Q: The target is a DUF2087 domain-containing protein from Spirochaetota, with this sequence: MTFMENVENLKTIVNSDGIIIRWPKKKEEKRAVLEYLITKFEKGCKYSELEVNLIIKKWHSFGDHSLLRRELYDAFLMDRSPDCSEYWVHETE

The starting binder is an antibody Fv: VH: QVQLVQSGAEVKKPGASVKVSCKASGYTFDNFAIHWVRQAPGQGLEWMGTIYLTRGEANYAQKFQGRVSMTRDTSTSTVYMELSSLRYEDTAVYYCARDGGYDESGDYPSSGGALAYWGQGTLVTVSS VL: QSVLTQPASVSGSPGQSITISCTGTSSDYLIFDYVSWYQQHPGKAPKLMIYEVSKRPSGVSSRFSGSKSGNTASLTISGLQAEDEADYYCFSDLYDDKYVFGGGTKLTVL

Computed backbone of the complex, before any changes:
Amino acid sequence: MTFMENVENLKTIVNSDGIIIRWPKKKEEKRAVLEYLITKFEKGCKYSELEVNLIIKKWHSFGDHSLLRRELYDAFLMDRSPDCSEYWVHETE
Amino acid sequence: QVQLVQSGAEVKKPGASVKVSCKASGYTFDNFAIHWVRQAPGQGLEWMGTIYLTRGEANYAQKFQGRVSMTRDTSTSTVYMELSSLRYEDTAVYYCARDGGYDESGDYPSSGGALAYWGQGTLVTVSS
Amino acid sequence: QSVLTQPASVSGSPGQSITISCTGTSSDYLIFDYVSWYQQHPGKAPKLMIYEVSKRPSGVSSRFSGSKSGNTASLTISGLQAEDEADYYCFSDLYDDKYVFGGGTKLTVL
């Protein structure tokens, strides 16, 4: 049960332009949305908080980039410096 | 269709508080942020803060930190902005505005500071 | 004083083009990828004219266009009409999940 299967289950949550159009209630759908969203960031790049927000704003339509940024961090998909001045895609060991 | 309807005009004395309501309809209330913006007579627009409705948290402009509180009631699809310790310079029209796309399909602004839907405004007058 | 600086007023004659600038005072606080522009007639709520620098909402005339260069976003109105006389505001993100409006520009059509 993989990322690809979860993306197919998200057809009503991600529109044909790839835009996330709602934040789902089910935990597994939330995870699939976040795994989709993290693909919009480049591994090995450092981002400021504003840069993270601008990418998230490009890929969702309901105006809650702060939620999605926090969820990416809490899901261990994105890391940040202690002072939140830098963010980057979580690198698996 | 998306609609934001605000409560009526208020007259308050200095030192009092005011609570303005903004009732949303025509869309999924929980997933769209609401901004509050005010405009003093003859002046420009001033961003006051944003309430994020999925979690009921708010982020305020530094100028209003400590005097403003933004809350929601999901059962009535209503957001509130309360401004305390009112001063004469708080006399303004207060607007609510929805952040995010024109519709839930994302056909319009994908997100982020694109305020397509505005309430009608609420005049708050602070006078003795 | 606003982090976003707009001219206080601009004017033009019917049929002319005009440009309203919106300049950030510090690149440390702003990235001009999501600037939006609002038109406001007296007594009315603002109307979204441009989002994401250069995109037009459905129902907004193609006479309105947006662009950016460096720390400056621009709203251009071609073929000026009397109804374009209004106040215009730019709006942008700041760090720490905050937002800011420019100080506003009064457009007069002579």
């Amino acid at each position: 049960m993989t990322f690809m299967e979860n993306v197919e289950n998200l057809k009503t949550i991600v529109n044909s332009d790839g835009i996330i159009i709602r934040w789902p209630k089910k935990k597994e759908e939330k995870r699939a949305v976040l795994e989709y969203l993290i693909t919009k960031f480049e591994k090995g790049c450092k981002y400021s908080e504003l840069e993270v927000n601008l990418i998230i704003k490009k890929w969702h339509s309901f105006g809650d980039h702060s939620l999605l940024r926090r969820e990416l961090y809490d899901a261990f998909l994105m890391d940040r410096s202690p002072d939140c001045s830098e963010y980057w895609v979580h690198e698996t060991e | 269709q998306v609609q934001l309807v605000q409560s009526g005009a208020e007259v308050k004395k200095p030192g009092a508080s005011v609570k303005v309501s903004c009732k949303a309809s025509g869309y999924t209330f929980d997933n769209f942020a609401i901004h509050w913006v005010r405009q003093a007579p003859g002046q420009g627009l001033e961003w006051m803060g944003t309430i994020y409705l999925t979690r009921g948290e708010a982020n305020y402009a530094q100028k209003f930190q400590g005097r403003v509180s933004m809350t929601r009631d999901t059962s009535t699809s209503t957001v509130y902005m309360e401004l305390s310790s009112l001063r004469y310079e708080d006399t303004a029209v207060y607007y609510c505005a929805r952040d995010g796309g024109y519709d839930e399909s994302g056909d319009y602004p994908s997100s982020g500071g694109a305020l397509a839907y505005w309430g009608q405004g609420t005049l708050v007058t602070v006078s003795s | 004083q606003s982090v976003l600086t707009q001219p206080a007023s601009v004017s033009g004659s019917p049929g002319q083009s005009i440009t309203i600038s919106c300049t950030g005072t510090s690149s440390d606080y702003l990235i001009f990828d999501y600037v939006s522009w609002y038109q406001q007639h007296p007594g009315k709520a603002p109307k979204l004219m441009i989002y994401e620098v250069s995109k037009r909402p459905s129902g907004v005339s193609s006479r309105f266009s947006g662009s950016k260069s460096g720390n400056t976003a621009s709203l251009t109105i071609s073929g000026l009409q009397a109804e374009d006389e209004a106040d215009y505001y730019c709006f942008s993100d700041l760090y720490d999940d905050k937002y800011v409006f420019g100080g506003g520009t009064k457009l007069t059509v002579l």

Where do they meet?

A: The heavy chain sits against the target's loop from H60 to D64 and reaches S66 and L67, while the light chain covers the helical stretch bearing L50, L54, K57 and K58. Binder residues carry the prefix H: or L:, target residues have none, and numbering is sequential along each chain. All structures and binding effects here are computed estimates, untested by experiment.

Q: Trial 1 makes H:L53I, H:S105G and H:S111A. Only H:S111 has steady contacts, hydrogen-bonding to H60 and resting against S61. How does predicted affinity change?

A: It falls, and no reliable pose emerges. Alanine lacks serine's hydrogen-bonding hydroxyl, which may matter, though the mutations cannot be separated.

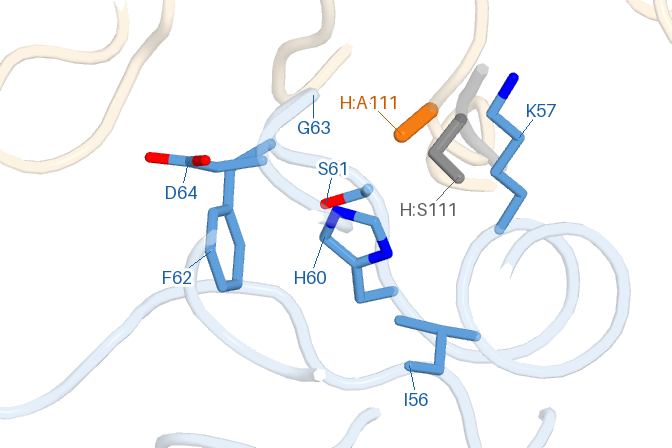
H:S111A near H60 and S61, with the old side chain gray, the new one orange and target residues blue. These views use one predicted model apiece and draw its polar contacts as dashes; a bond that most other predictions lack is treated as absent in the text.

Q: Trial 2 combines H:N31S, H:S111N, L:Y29W and L:Y34W. H:S111 holds H60, L:Y34 lies against L54, K57 and K58 with hydrogen bonds to the backbone there, and the others only graze the target. Does the model favour this or disfavour it?

A: It disfavours it, leaving the pose uncertain. Asparagine and tryptophan may be too large for the close contacts at H:111 and L:34.

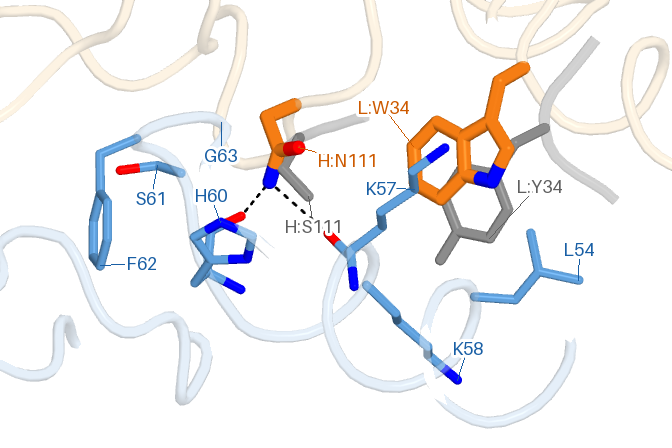
H:S111N and L:Y34W beside L54, K57, K58 and H60.

Q: In trial 3, the mutations are H:Y52N, H:D99L, L:I31L and L:D96Y. The old residues touch D64, G63, L50 and E49, respectively. Do they help or hurt predicted binding?

A: They hurt. Without a dependable pose the cause is unclear, although asparagine would offer D64 less surface than tyrosine does.

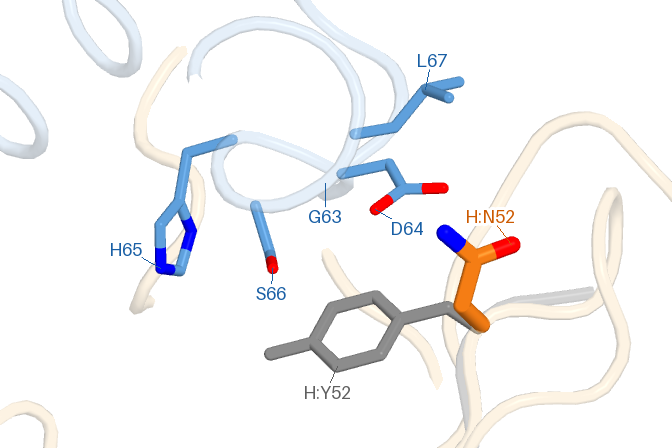
H:Y52N near G63 and D64, laid onto the parent's pose.

Q: Trial 4 brings H:R55Y, L:D33Y and L:Y95L. H:R55 forms a salt bridge with D64, hydrogen-bonds to S66 and touches L67. L:D33 meets L54, and L:Y95 has no steady partner. Does predicted binding go down?

A: Yes, it does, and the binder finds no clear placement. Tyrosine cannot replace arginine's charge pairing with D64, a plausible cost.

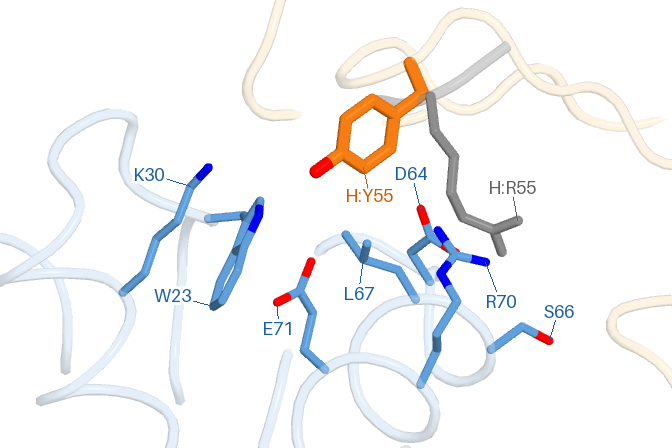
H:R55Y beside D64, S66, L67 and R70.

Q: Trial 5 makes H:Y52R, H:E104R and L:Y34F. H:Y52 leans on D64, H:E104 has no steady contact, and L:Y34 spans L54, K57 and K58. Describe the change in predicted affinity.

A: It rises, and this becomes the parent sequence. H:R52 touches G63 and D64, H:R104 remains unengaged, and L:F34 keeps the same neighbours without the hydrogen bonds. The pose shifts, costing H:R55 its bond to S66, L:D33 its contact with L54 and L:D97 its salt bridge to R69. Extra positive charge near D64 may help, and the ring at L:34 seems to matter more than its hydroxyl, but neither effect is isolated.

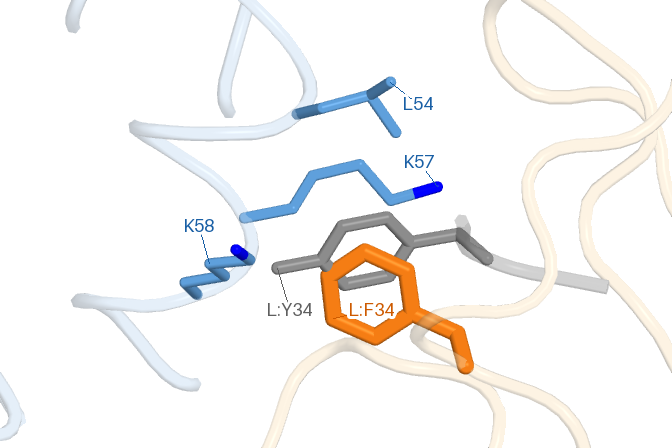
L:Y34F against L54, K57 and K58.

Q: Trial 6 introduces L:I31V, L:D93Q and L:D96K. In the new parent, only L:D93 is steadily engaged, through a salt bridge to K57. Is binding favoured or disfavoured in the model?

A: Strongly disfavoured, with no trustworthy pose. Removing acids and adding a lysine probably suits the positively charged K57 region poorly.

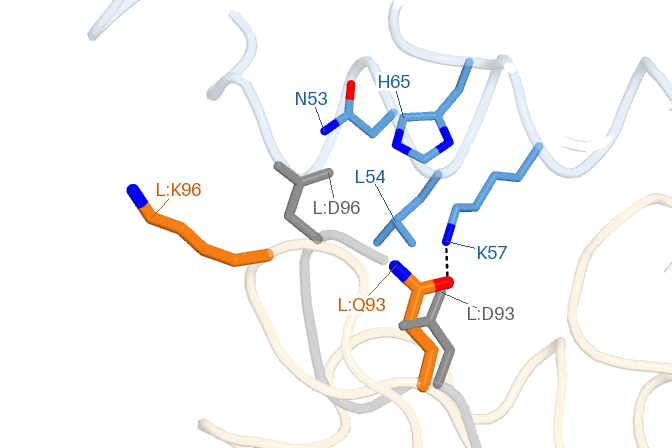
L:D93Q and L:D96K near N53, L54, K57 and H65.

Q: Trial 7 has H:A33P, H:R52E, H:S110Y and L:Y95W. H:R52 rests against G63 and D64, while the rest brush the target's loop or L50. Is that expected to help or hurt?

A: It hurts badly, and the pose is unresolved. Glutamate at H:52 could repel D64, and proline could distort its own loop.

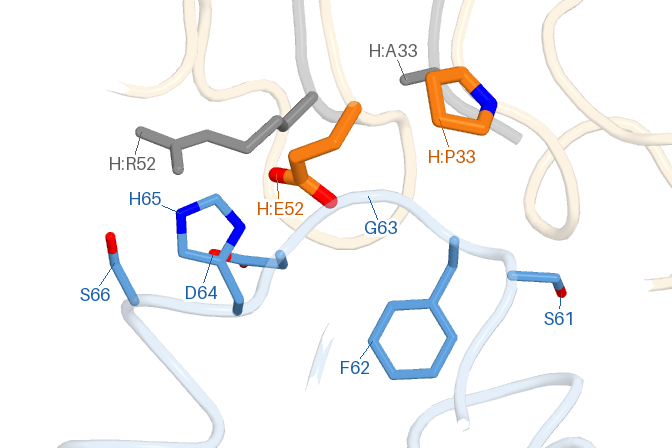
H:R52E and H:A33P beside F62, G63 and D64.

Q: Trial 8 makes H:Y108F, H:S111T, L:D33Y and L:D96N. H:S111 now hydrogen-bonds to the backbone of K57 and H60, L:D33 pairs with K58, and the others lack steady contacts. Does predicted binding drop?

A: No, it climbs sharply, giving a new parent sequence. H:T111 keeps the bond to K57 and nestles against I19, K58 and H60. L:Y33 gives up the salt bridge to lie against L54, L:N96 grazes L50, and H:F108 stays clear. As the pose shifts, L:D93 presses against K57, and L:Y95 reaches L54 and the N53 backbone, while L:D97 loses some contact with H65.

Threonine retains a hydroxyl and adds a methyl group, so better nonpolar packing is a likely contributor. Credit is shared, however, and L:D33Y also appears in the unsuccessful trial 4.

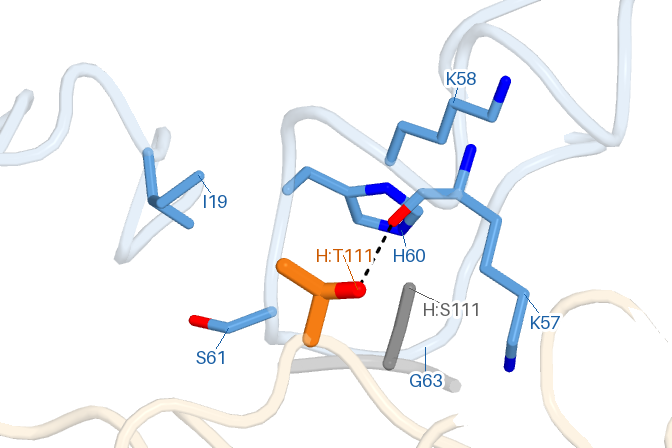
H:S111T among I19, K57, K58 and H60.

Q: Trial 9 tries H:R55Y, L:F34D and L:Y95L. H:R55 pairs with D64, L:F34 covers L54, K57 and K58, and L:Y95 touches N53, L54 and K57. What happens to predicted affinity?

A: It falls steeply. H:Y55 touches L67 and hydrogen-bonds to W23, but the salt bridge is gone, and H:T54 lets go of F62 and D64. L:D34 pairs with K57 yet abandons L54 and K58. L:L95 keeps its neighbours and adds a backbone bond to H65. The new polar contacts apparently cannot repay the lost ring and the weaker hold on D64.

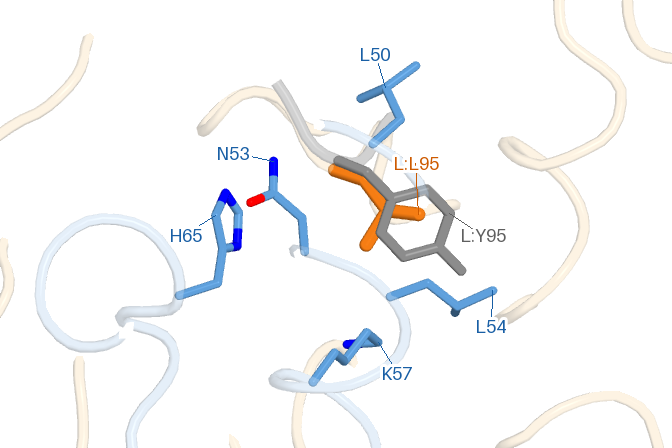
L:Y95L near N53, L54, K57 and H65.

Q: Trial 10 repeats H:R55Y and L:Y95L, this time with L:Y29V, whose tyrosine has no steady contact. Does the prediction favour or disfavour that?

A: It disfavours it, though less severely. H:Y55 retains only L67, L:L95 holds N53 and L54 but not K57, and L:V29 stays unengaged. Losing the D64 salt bridge is again a suspect, and the milder decline suggests that keeping L:F34 is worthwhile.

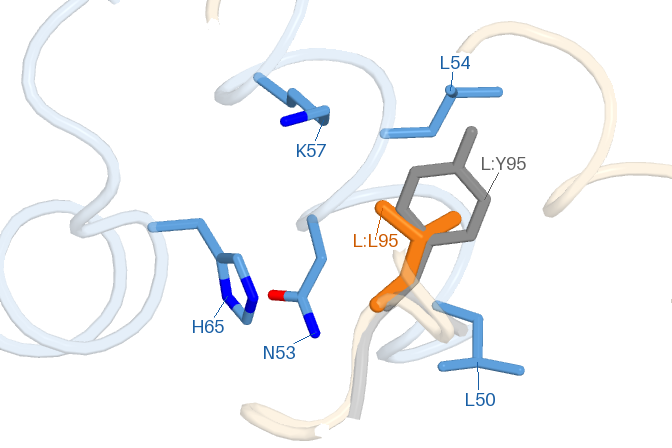
L:Y95L beside N53, L54 and K57.

Q: Trial 11 combines H:T54H, L:Y33W and L:F34Y. H:T54 touches F62 and hydrogen-bonds to D64, both light-chain rings meet L54, and L:F34 also meets K57 and K58. Help or hurt, by the model?

A: They hurt greatly, and no convincing pose forms. Each replacement is larger, so crowding is possible, and histidine may not reproduce threonine's bond to D64.

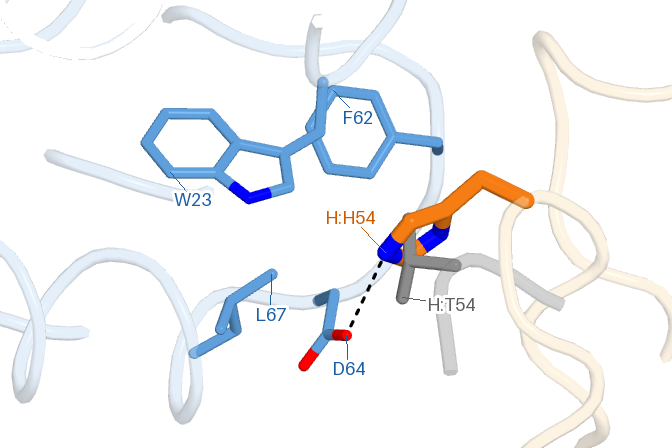
H:T54H near W23, F62, D64 and L67.

Q: Trial 12 makes H:R55M, L:F34Y and L:Y95W, changing the salt-bridge partner of D64 and the rings against L54 and K57. Does predicted binding weaken?

A: Yes, considerably, with the placement uncertain. Methionine has much of arginine's reach but no charge. Tyrosine at L:34 is compatible with the starting pose, so its role here is unclear.

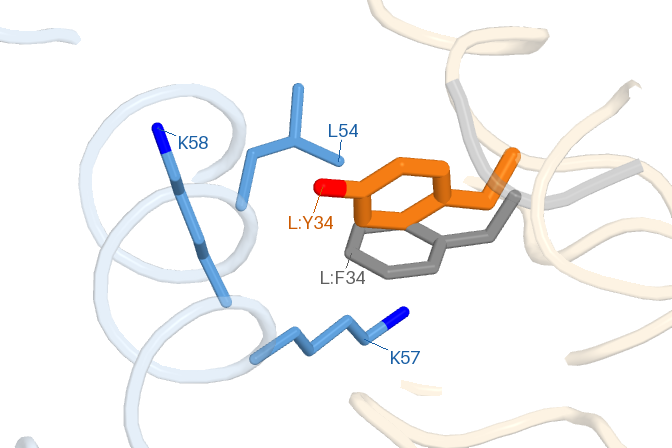
L:F34Y beside L54, K57 and K58.

Q: Trial 13 brings H:F32L, H:R55W and H:Y102T. H:F32 skims S61, H:R55 pairs with D64, and H:Y102 hydrogen-bonds to D17 while touching I19 and S61. How does predicted affinity respond?

A: It falls a long way, without a reliable pose. H:55 again loses its charge, and threonine at H:102 is probably too short to reach D17.

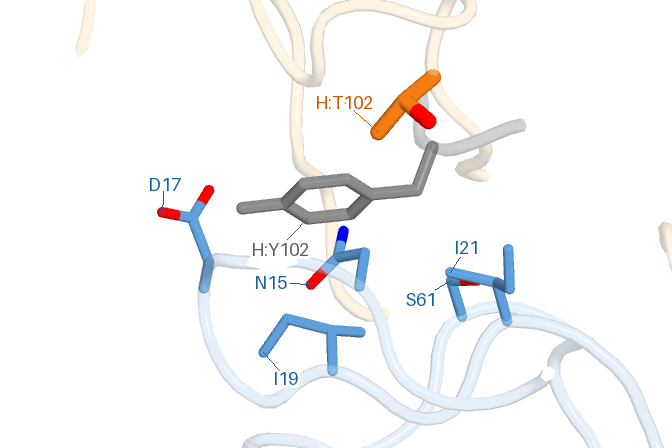
H:Y102T near D17, I19 and S61, laid onto the parent's pose.

Q: In trial 14 come H:R52Y, H:T54G and L:Y95S. H:R52 bonds to the G63 backbone and touches D64, H:T54 holds F62 and D64, and L:Y95 meets N53, L54 and K57. Is this computed to favour binding or disfavour it?

A: It disfavours it heavily. H:Y52 stays against G63 and D64 without the hydrogen bond, H:G54 has no steady contact, and L:S95 touches only L50. L:D93 also stops pressing against K57. The smaller side chains probably loosen the grip on both loop and helix.

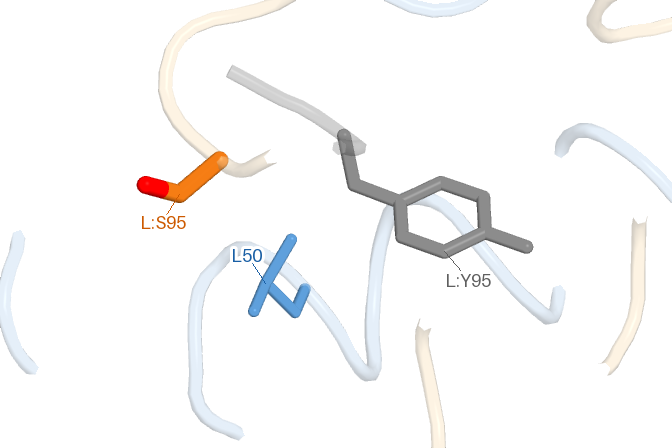
L:Y95S near L50, with the old binder laid onto the new pose.

Q: Trial 15 makes H:Y102R, L:Y29Q, L:D97Q and L:Y99G. H:Y102 holds D17, I19 and S61, L:D97 hydrogen-bonds to H65 and S66, L:Y99 grazes K57, and L:Y29 is unengaged. Should they help or hurt?

A: They hurt predicted binding severely, and the pose is undetermined. Those hydrogen bonds may be disrupted, and glycine could leave its loop too flexible.

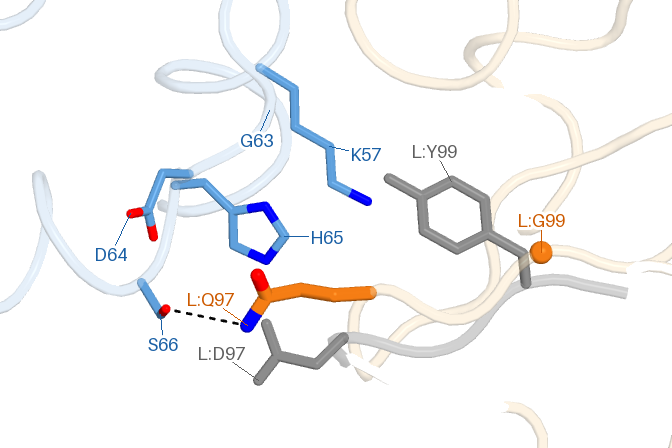
L:D97Q and L:Y99G near K57, H65 and S66.

Q: Trial 16 has H:F32H, H:G112T and L:Y95L. H:F32 brushes S61, H:G112 brushes K57, and L:Y95 lies against L54 and K57, its backbone bonded to N53. Does predicted binding go down?

A: No, it goes up, and this becomes the parent sequence. L:L95 preserves those contacts, H:H32 skims S61 and F62, and H:T112 still only brushes K57. Such small differences do not explain the gain. Every earlier trial with L:Y95L also carries H:R55Y, which suggests that the leucine is not to blame for those declines.

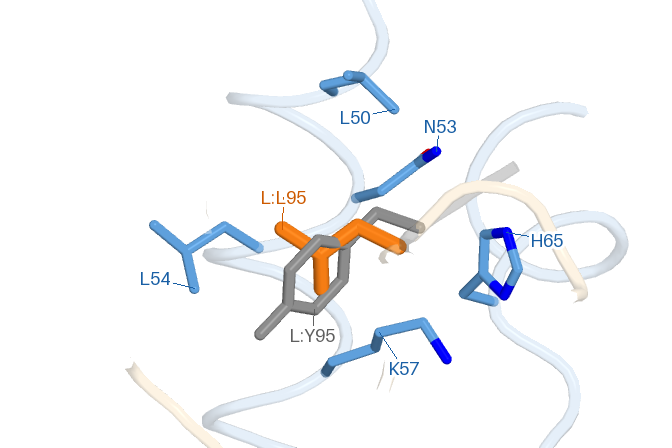
L:Y95L against N53, L54 and K57.

Q: Trial 17 introduces H:S105R, H:T111E, H:T112R and L:L95M. H:T111 sits among I19, K57, K58 and H60, L:L95 meets N53, L54 and K57, and H:S105 and H:T112 graze N15 and K57, respectively. Describe the change in predicted affinity.

A: It falls sharply, with no credible pose. Glutamate may not fit threonine's niche, and arginine at H:112 could repel K57.

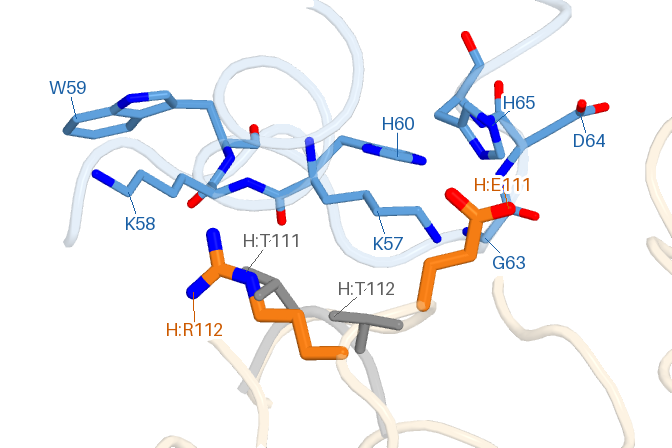
H:T111E and H:T112R near K57, K58 and H60, laid onto the parent's pose.

Q: Which design is best overall?

A: The one from trial 16, which also carries the mutations from trials 5 and 8. Its modelled interface is confident, and its predicted binding is far better than the starting design's. The sequence is: VH: QVQLVQSGAEVKKPGASVKVSCKASGYTFDNHAIHWVRQAPGQGLEWMGTIRLTRGEANYAQKFQGRVSMTRDTSTSTVYMELSSLRYEDTAVYYCARDGGYDRSGDFPSTTGALAYWGQGTLVTVSS VL: QSVLTQPASVSGSPGQSITISCTGTSSDYLIFYFVSWYQQHPGKAPKLMIYEVSKRPSGVSSRFSGSKSGNTASLTISGLQAEDEADYYCFSDLLNDKYVFGGGTKLTVL

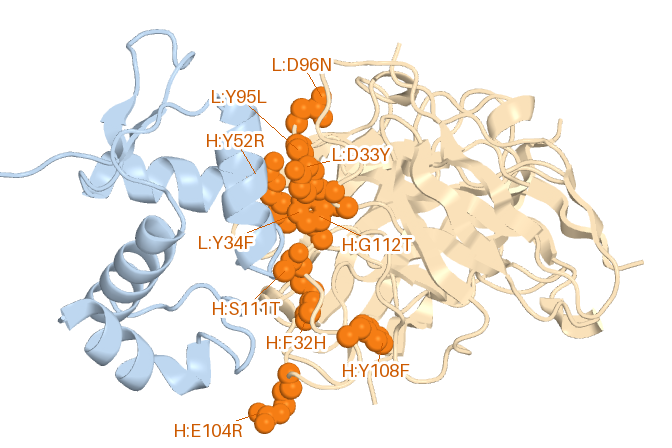
The final complex, with the target pale blue, the binder pale orange and side chains that differ from the start as orange spheres.

Q: What does this target want from a binder?

A: The predictions favour positive charge and hydrogen bonds around D64. In the final model, H:R52 and H:R55 both form salt bridges with it and bond to S66, while H:T54 bonds to D64 and touches F62. A small hydroxyl-bearing residue, best seen with threonine, suits H:111 between I19, K58 and H60.

Along the helix, they favour nonpolar surface against L54 and the lysine side chains, supplied by the rings of L:Y33 and L:F34 and by L:L95, with the acidic L:D93 pairing with K57.

They argue against removing the arginines at H:52 and H:55, replacing H:T54 or H:Y102, neutralising L:D93, swapping the L:34 ring for an acid, or putting larger residues at H:111. Since every trial changes several positions, these preferences remain inferences.